Researcher: The target is an abortive infection protein-like C-terminal domain-containing protein from Alphaproteobacteria.

Target sequence: MLEATMRTILHEFGTSSVESLGFSELTSKCFVELGLQGSEAPKSAAEGKVRKMADYAKKIIIVANELRNLVGTGHGKVVGTEDELSSLDASMIASNGMILSAWLIRVAESRDPQESLV

Starting minibinder sequence: MSESEEERRERRMERLVGRVAEAMAEEVKDWDEERKRFFREVAERLERTPDAKSDRALRALIRRFKKALAES

The two are predicted to dock like this:
């Protein structure tokens, strides 16, 4: 869901070649486009805290994808071994994926492609 | 035509959710029944949380995702 969400957002904002981006590049580009990451100083203390929160969320997104790739049904499957995710860990990754997807959509909803940063 | 900023934001949210749901509908077609059931259970649990009740985007994503799982 996260990958589909970030591709959808970038496509809405006019980014080309979204399908060719690796997951880490996709995530970074999406966050820059949404104003969650950038070289400009934050315009307020609240924006500064949102950017800190966004940096943590970005790291969670990247690590969750790495876990998915390691133990995914197509690549990381190992017969009855420690390489499988526990149901609790898998549930946490899936839940965070949906929550973060909704958050990114809400951020995108508040931004016009030509809208100034908030 | 008079449209509020809230109406424009709602339309953007609905469009984004709809496109994500379409992408997910294609992805879930390749999932086995165990994986579909697992994600359905996660979605149902998340739907009952206060956060899902107060977040229209999350609630819409959950509804669309559950529909995609049921139709696959």

Modeller: All the structures and outcomes here are computed predictions, untested by experiment.

Researcher: After Asp55→Pro in the binder, how well does it bind?

Modeller: Probably far less well, so the starting design remains the baseline. Asp55 sits in a loop, grazing the target's Ala102 and Arg106, and the proline variant has no reliable bound pose. Proline removes a negative charge near that arginine and restricts the backbone; either could matter.

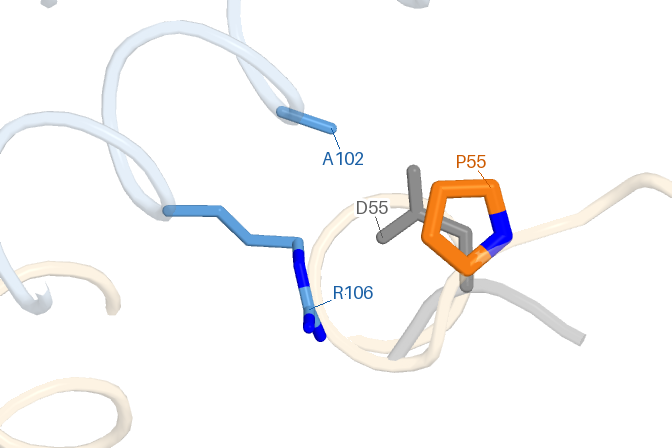
Asp55→Pro near target Ala102 and Arg106, with the old side chain gray, the new one orange and target residues blue. Each close-up shows one of several predicted models, with close polar atoms joined by dashes; the description keeps to bonds found in a majority of the models.

Researcher: Does Leu61→Met damage binding?

Modeller: It does; predicted binding suffers badly. Leu61, in helix 4, nestles among the target's Met1, Ser101, Ala102 and Ile105. With methionine, the binder cannot be placed with confidence. Both residues are hydrophobic, which suggests that this spot needs leucine's compact, branched shape.

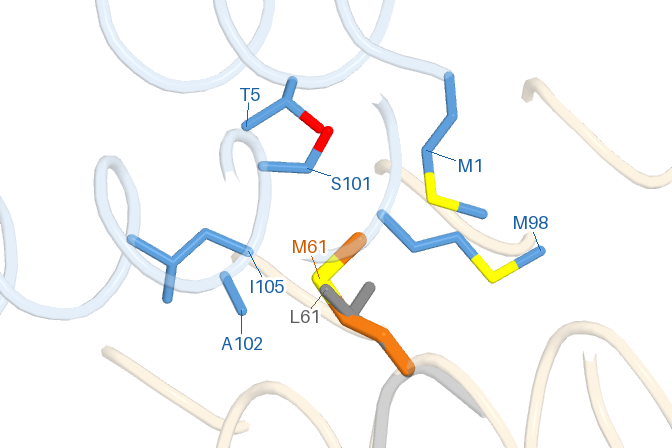
Leu61→Met among target Met1, Ser101, Ala102 and Ile105.

Researcher: Do Arg19→His, Leu58→Asn and Phe65→His together raise, lower or preserve binding?

Modeller: They lower it sharply in the prediction. Arg19 in helix 1 touches target Thr8 and forms a salt bridge with Glu12. In helix 4, Leu58 covers target Met98, Ile99 and Ala102, while Phe65 meets target Met1 and Met98. No dependable pose emerges for the variant. Polar side chains plausibly suit that greasy patch poorly, but the mutations' effects cannot be separated.

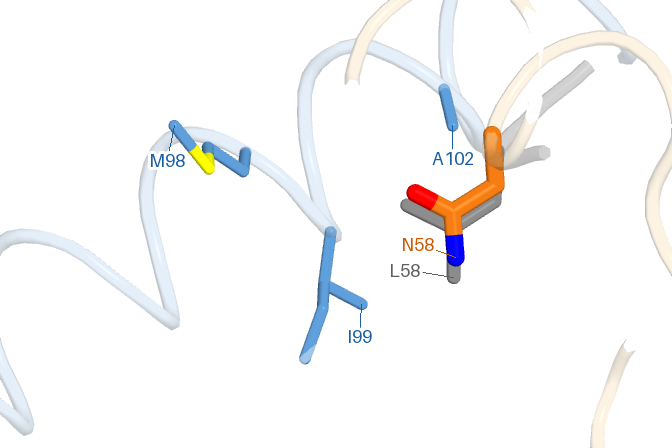
Leu58→Asn facing target Met98, Ile99 and Ala102.

Researcher: Tell me if Met24→Glu with Phe38→Met compromises binding.

Modeller: Yes, modelled binding is compromised. In helix 1, Glu24 keeps methionine's contact with target Met1 and adds a hydrogen bond to its backbone. In helix 2, Phe38 lies on target Ala90 and Ser91, whereas Met38 meets Ala90 and Ala94. The new bond may not repay the lost hydrophobic surface, though either mutation could be responsible.

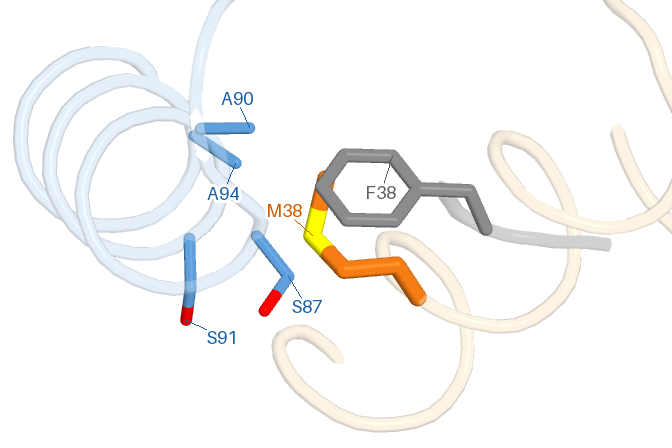
Phe38→Met beside target Ala90, Ser91 and Ala94.

Researcher: How well does the design bind after Leu16→Phe?

Modeller: Probably much less well than before. Leu16, in helix 1, fits against target Glu12 and Ile105, and phenylalanine leaves the binding mode uncertain. The ring is likely too bulky for that space.

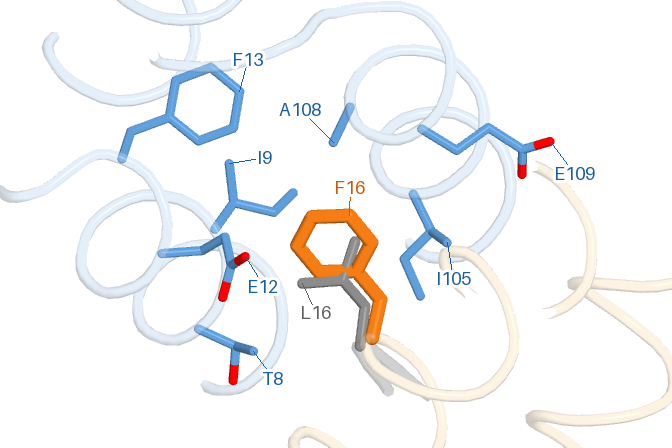
Leu16→Phe amid target Thr8, Ile9, Glu12 and Ile105.

Researcher: Assess whether Ala43→Ile damages binding.

Modeller: It doesn't; computed binding is stable. Either side chain at this helix 2 position touches only Met98 on the target. The extra bulk seems tolerated but finds no new partner, and the baseline keeps alanine.

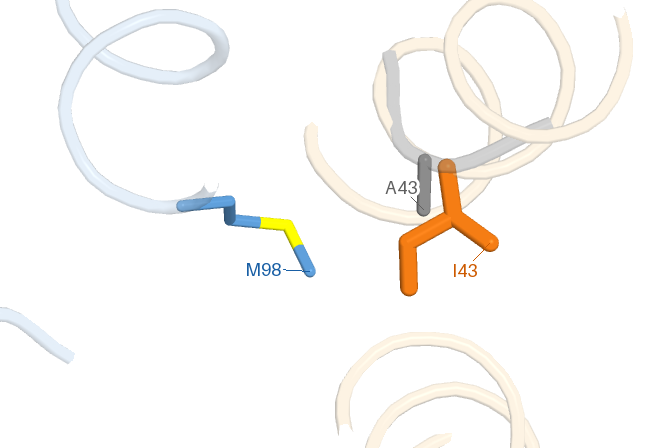
Ala43→Ile next to target Met98.

Researcher: Is binding raised, lowered or preserved by Leu16→Asn with Leu46→Ala?

Modeller: Greatly lowered, the prediction says. Leu16 normally meets target Glu12 and Ile105, and Leu46 in helix 2 rests on target Met98 and Ile99. The variant has no trustworthy pose. Making one leucine polar and shortening the other probably strips hydrophobic packing from both helices, though their shares of the loss are unknown.

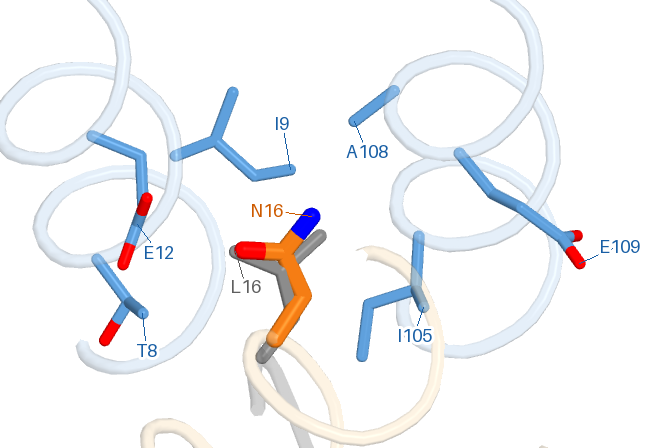
Leu16→Asn laid onto the baseline's pose, near target Thr8, Ile9, Glu12 and Ile105.

Researcher: Does Phe65→Asp compromise binding?

Modeller: Yes, it is expected to weaken. Phe65 spans target Met1 and Met98, while aspartate reaches only Met1. The binder's Phe39 picks up Met98, apparently without making up the difference. A small, charged group is probably a poor partner for those nonpolar methionines.

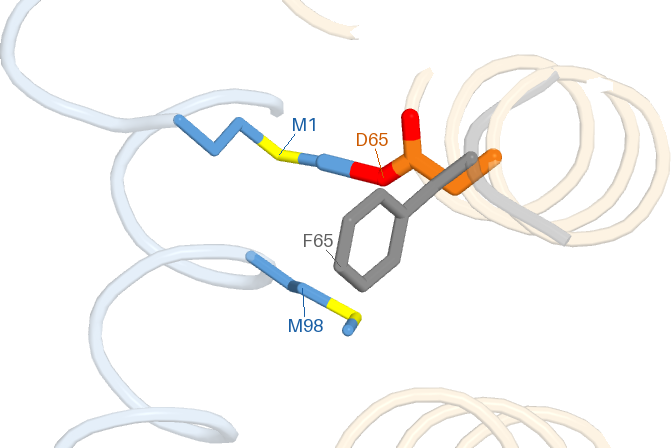
Phe65→Asp beside target Met1 and Met98.

Researcher: After Arg15→Leu and Leu16→Ile, how well does it bind?

Modeller: Probably less well. In helix 1, Arg15's salt bridge to target Glu12 becomes simple packing. Ile16 keeps target Ile105 but trades Glu12 for Thr8, and the binder's Arg12 gains a contact with target Pro113. The lost charge pair or the altered branching at position 16 could explain the decline.

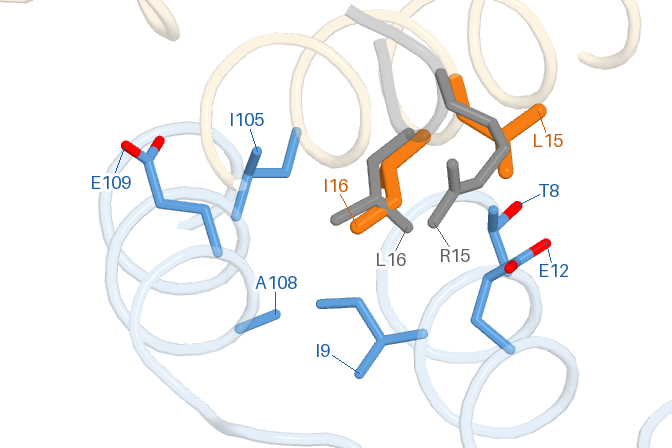
Arg15→Leu and Leu16→Ile near target Thr8, Glu12 and Ile105.

Researcher: Does Phe38→Ala do any damage?

Modeller: It does; predicted binding suffers. The ring covers target Ala90 and Ser91, whereas alanine makes no lasting contact. Elsewhere, binder Arg12 gains a hydrogen bond to the backbone of target Arg111, and binder Val42 reaches target Met98, but these seem too little to replace the ring's packing.

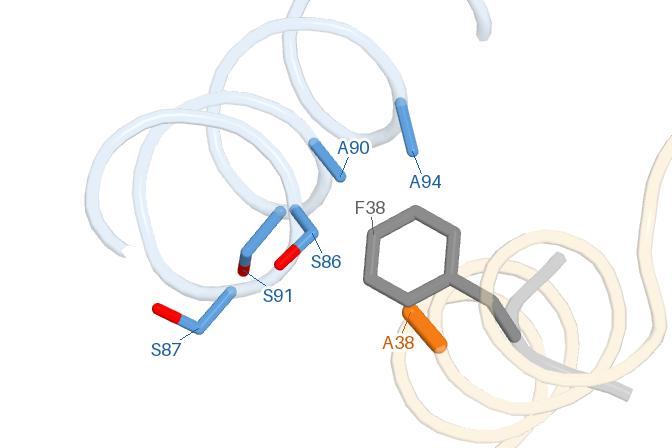
Phe38→Ala opposite target Ala90, Ser91 and Ala94.

Researcher: Indicate whether Asp51→Leu raises, lowers or preserves binding.

Modeller: It raises predicted binding, and this variant becomes the baseline. Asp51, in helix 3, has no stable target partner, but leucine reaches target Ile99, probably extending the hydrophobic patch formed by the binder's Leu46 and Leu58. Binder Arg12 also gains contacts with target Pro113 and the Arg111 backbone.

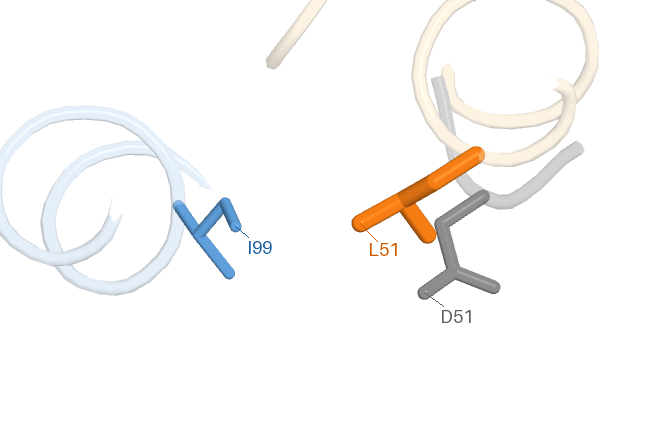
Asp51→Leu beside target Ile99.

Researcher: Tell me if Ala23→Arg with Ala68→Val compromises binding.

Modeller: It doesn't; it strengthens modelled binding, and both mutations join the baseline. Ala23 in helix 1 only brushes target Ala4, while arginine lies along target Ala4 and Arg7 and forms a salt bridge with target Glu19. Position 68, in helix 4, has no steady target contact either way. Binder Arg19 loses target Thr8, and binder Phe38 and Val42 lose target Ser91. The arginine is the likelier source of the gain, though it is not isolated.

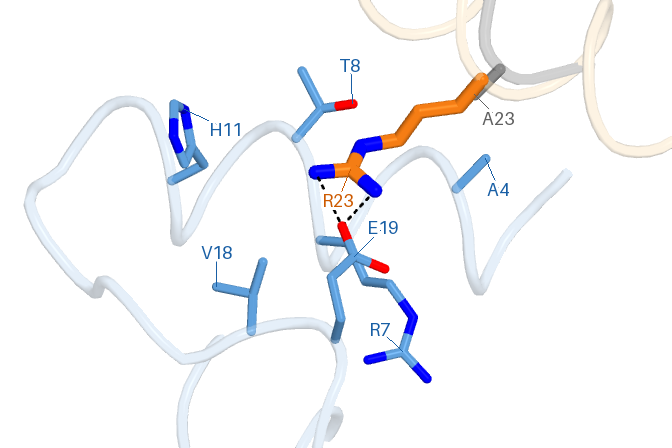
Ala23→Arg near target Ala4, Arg7 and Glu19.

Researcher: With Val20→Ile and Asp30→Gly, how well does it bind?

Modeller: Probably about as well as before, so neither is kept. Both lie in helix 1, where position 30 makes no sustained target contact. Ile20 retains valine's contacts with target Ala4, Thr5 and Thr8 and adds Ile105. Binder Leu16 loses that same Ile105, so this may be merely an exchange. Binder Phe38 also regains target Ser91.

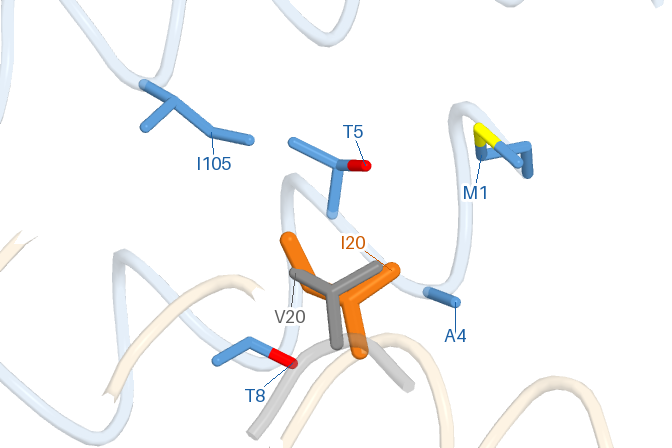
Val20→Ile among target Ala4, Thr5, Thr8 and Ile105.

Researcher: Assess whether Glu6→Arg, Arg12→Leu and Val20→Ile together damage binding.

Modeller: They don't; computed binding improves, and all three helix 1 mutations enter the baseline. Position 6 has no regular target partner before or after. Arg12 gives up its packing and backbone hydrogen bond with target Glu109 and its salt bridge to Asp112, and Leu12 leans on target Glu12 instead. Ile20 again adds target Ile105.

Nearby, binder Leu16 shifts from target Ile105 to Thr8 and Ile9, while binder Met13 takes up Ile105. Binder Arg9 loses target Ser110, and binder Leu61 loses target Ala102. Better hydrophobic packing along helix 1 may explain the gain, but no single mutation can take the credit.

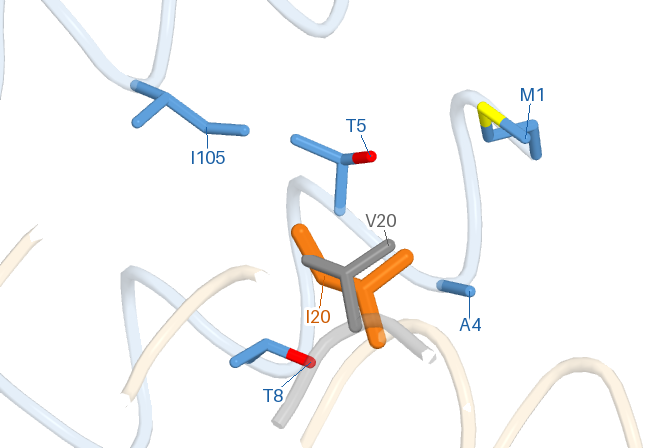
Val20→Ile with target Met1, Ala4, Thr5, Thr8 and Ile105.

Researcher: Does Arg48→Lys raise, lower or preserve binding?

Modeller: It is predicted to preserve it. This helix 2 position keeps its positive charge, and neither residue engages the target. The baseline is unchanged.

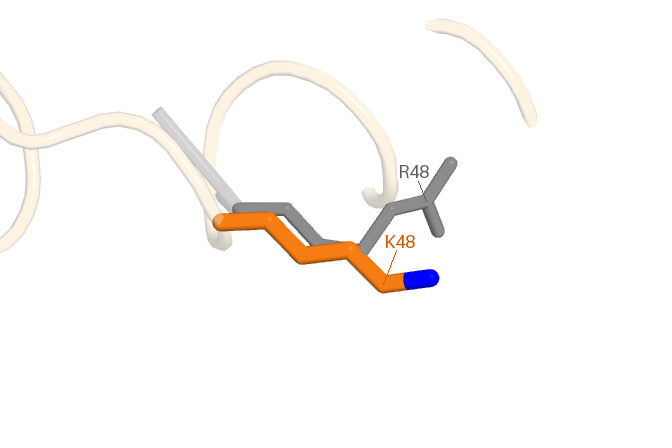
Arg48→Lys, with no target residue near enough to draw.

Researcher: Is binding compromised by Arg23→Tyr, Arg35→Thr and Phe39→Ile?

Modeller: Yes, predicted binding falls. Tyr23 still lies against target Ala4 and Arg7, but lacks arginine's hydrogen bond to Thr8 and salt bridge to Glu19. In helix 2, position 35 trades a faint touch on target Gly72 and Thr73 for one on Gly76, and Ile39 only skims target Ala94, where phenylalanine rests. Binder Phe65 loses target Met98, while binder Arg8 gains target Asp112. The missing polar bonds are a plausible cause, though not an isolated one.

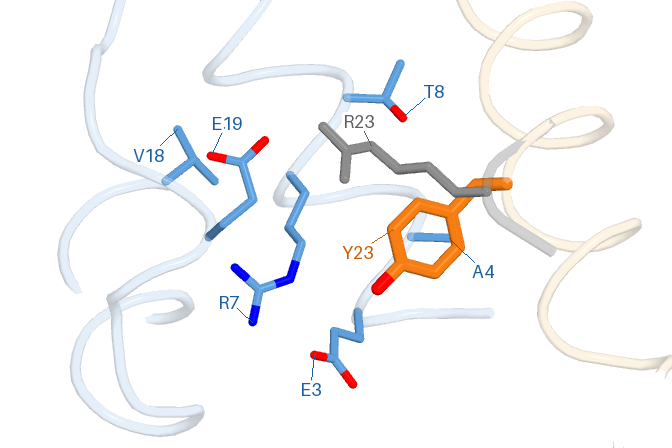
Arg23→Tyr near target Ala4, Arg7, Thr8 and Glu19.

Researcher: How well does it bind after Phe39→Glu?

Modeller: Probably about as well, and the baseline stands. Glutamate hardly reaches target Ala94, and binder Arg35 ends up near the like-charged target Arg68, with no evident net cost. Phe39's packing on Ala94 therefore seems dispensable.

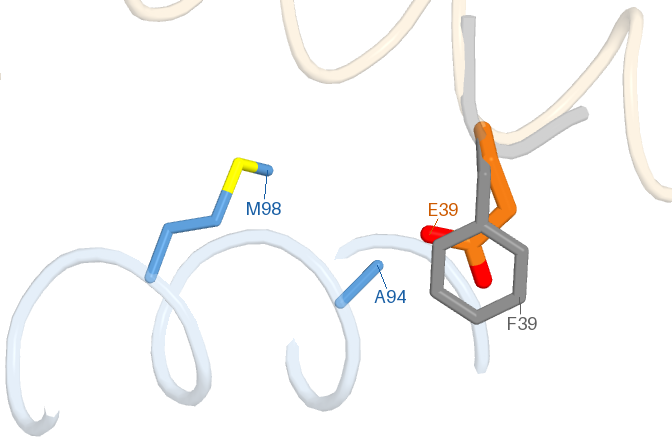
Phe39→Glu beside target Ala94 and Met98.

Researcher: Does Arg9→Leu with Leu46→Phe damage binding?

Modeller: It does; modelled binding suffers severely. Leu9, in helix 1, keeps arginine's contact with target Glu109 and adds Asp112. Phe46 keeps target Met98 and Ile99 and adds Ser95. However, binder Val42 loses target Ala94 and Ser95, and binder Leu16 loses target Thr8, although binder Leu61 regains target Ala102. The larger ring may wedge helix 2 away, but the loss of Arg9's charge beside acidic target residues could also contribute.

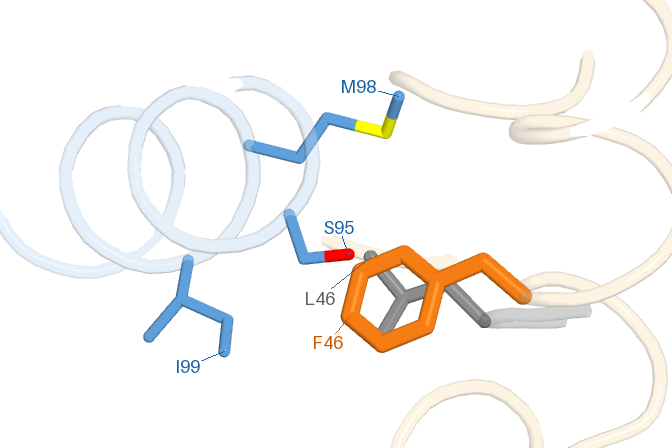
Leu46→Phe against target Ser95, Met98 and Ile99.

Researcher: Do Arg35→Ser, Phe38→Thr and Val42→Asn raise, lower or preserve binding?

Modeller: They preserve it in the prediction, and are not carried forward. Ser35 just grazes target Thr73, and Thr38 only brushes target Ala90, where the ring covers Ala90, Ser91 and Ala94. Val42, also in helix 2, sits on target Ser91, Ala94, Ser95 and Met98; asparagine keeps Ala94 and hydrogen bonds to both serines. Binder Glu27 gains a salt bridge to target Arg68. These polar bonds may offset the lost ring.

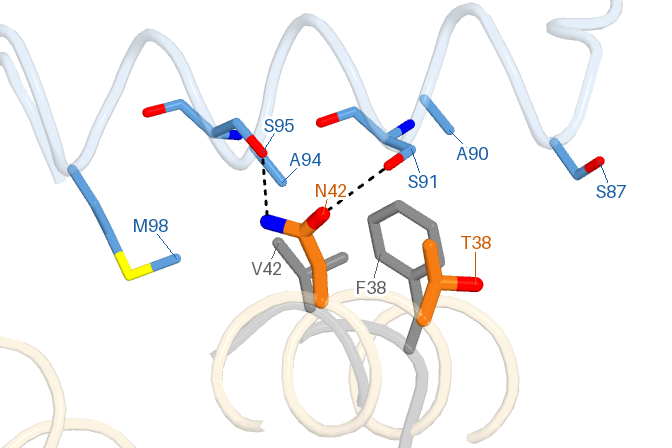
Val42→Asn and Phe38→Thr facing target Ala90, Ser91, Ala94 and Ser95.

Researcher: Which design comes out best overall?

Modeller: The one carrying Glu6→Arg, Arg12→Leu, Val20→Ile, Ala23→Arg, Asp51→Leu and Ala68→Val. It is predicted to bind far better than the start, with a confidently modelled interface.

Final sequence: MSESERERRERLMERLVGRIAERMAEEVKDWDEERKRFFREVAERLERTPLAKSDRALRALIRRFKKVLAES

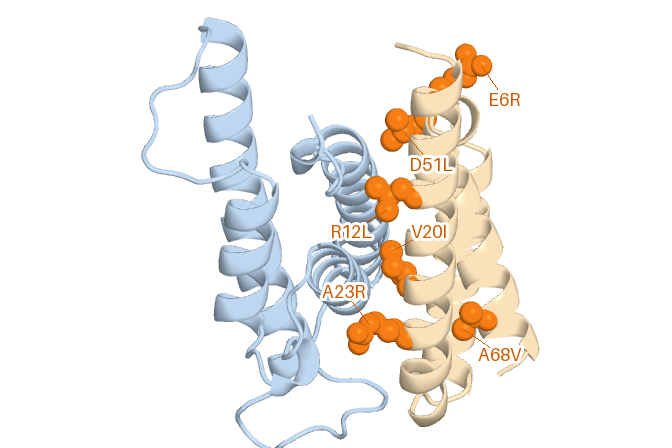
The final complex, with the target pale blue, the binder pale orange and side chains that differ from the start as orange spheres.

Researcher: What does this target want from a binder?

Modeller: The predictions favor closely fitted hydrophobic side chains over the target's Met1, Met98, Ile99, Ala102 and Ile105: leucines at binder positions 46, 51, 58 and 61, and phenylalanine at 65. Along helix 1, they favor Leu16, with Leu12 and Ile20 supported only as part of a combination. Arginines at 15 and 19 pair with target Glu12, and one at 23 reaches target Glu19.

There is more freedom opposite the target's Ala90 to Ser95, where binder Phe38 and Val42 do about as well as a polar set including Asn42. Binder positions 39, 43 and 48 tolerate the single mutations tried.

The predictions argue most strongly against proline at 55, phenylalanine at 16 and methionine at 61, and also against aspartate at 65 or removing the ring at 38 without compensation. Variants that resize Leu46, make Leu58 polar or remove the arginine at 15, 19 or 23 also fare worse, though always with other mutations present. Overall, they favor keeping the central leucines and adding contacts around the rim.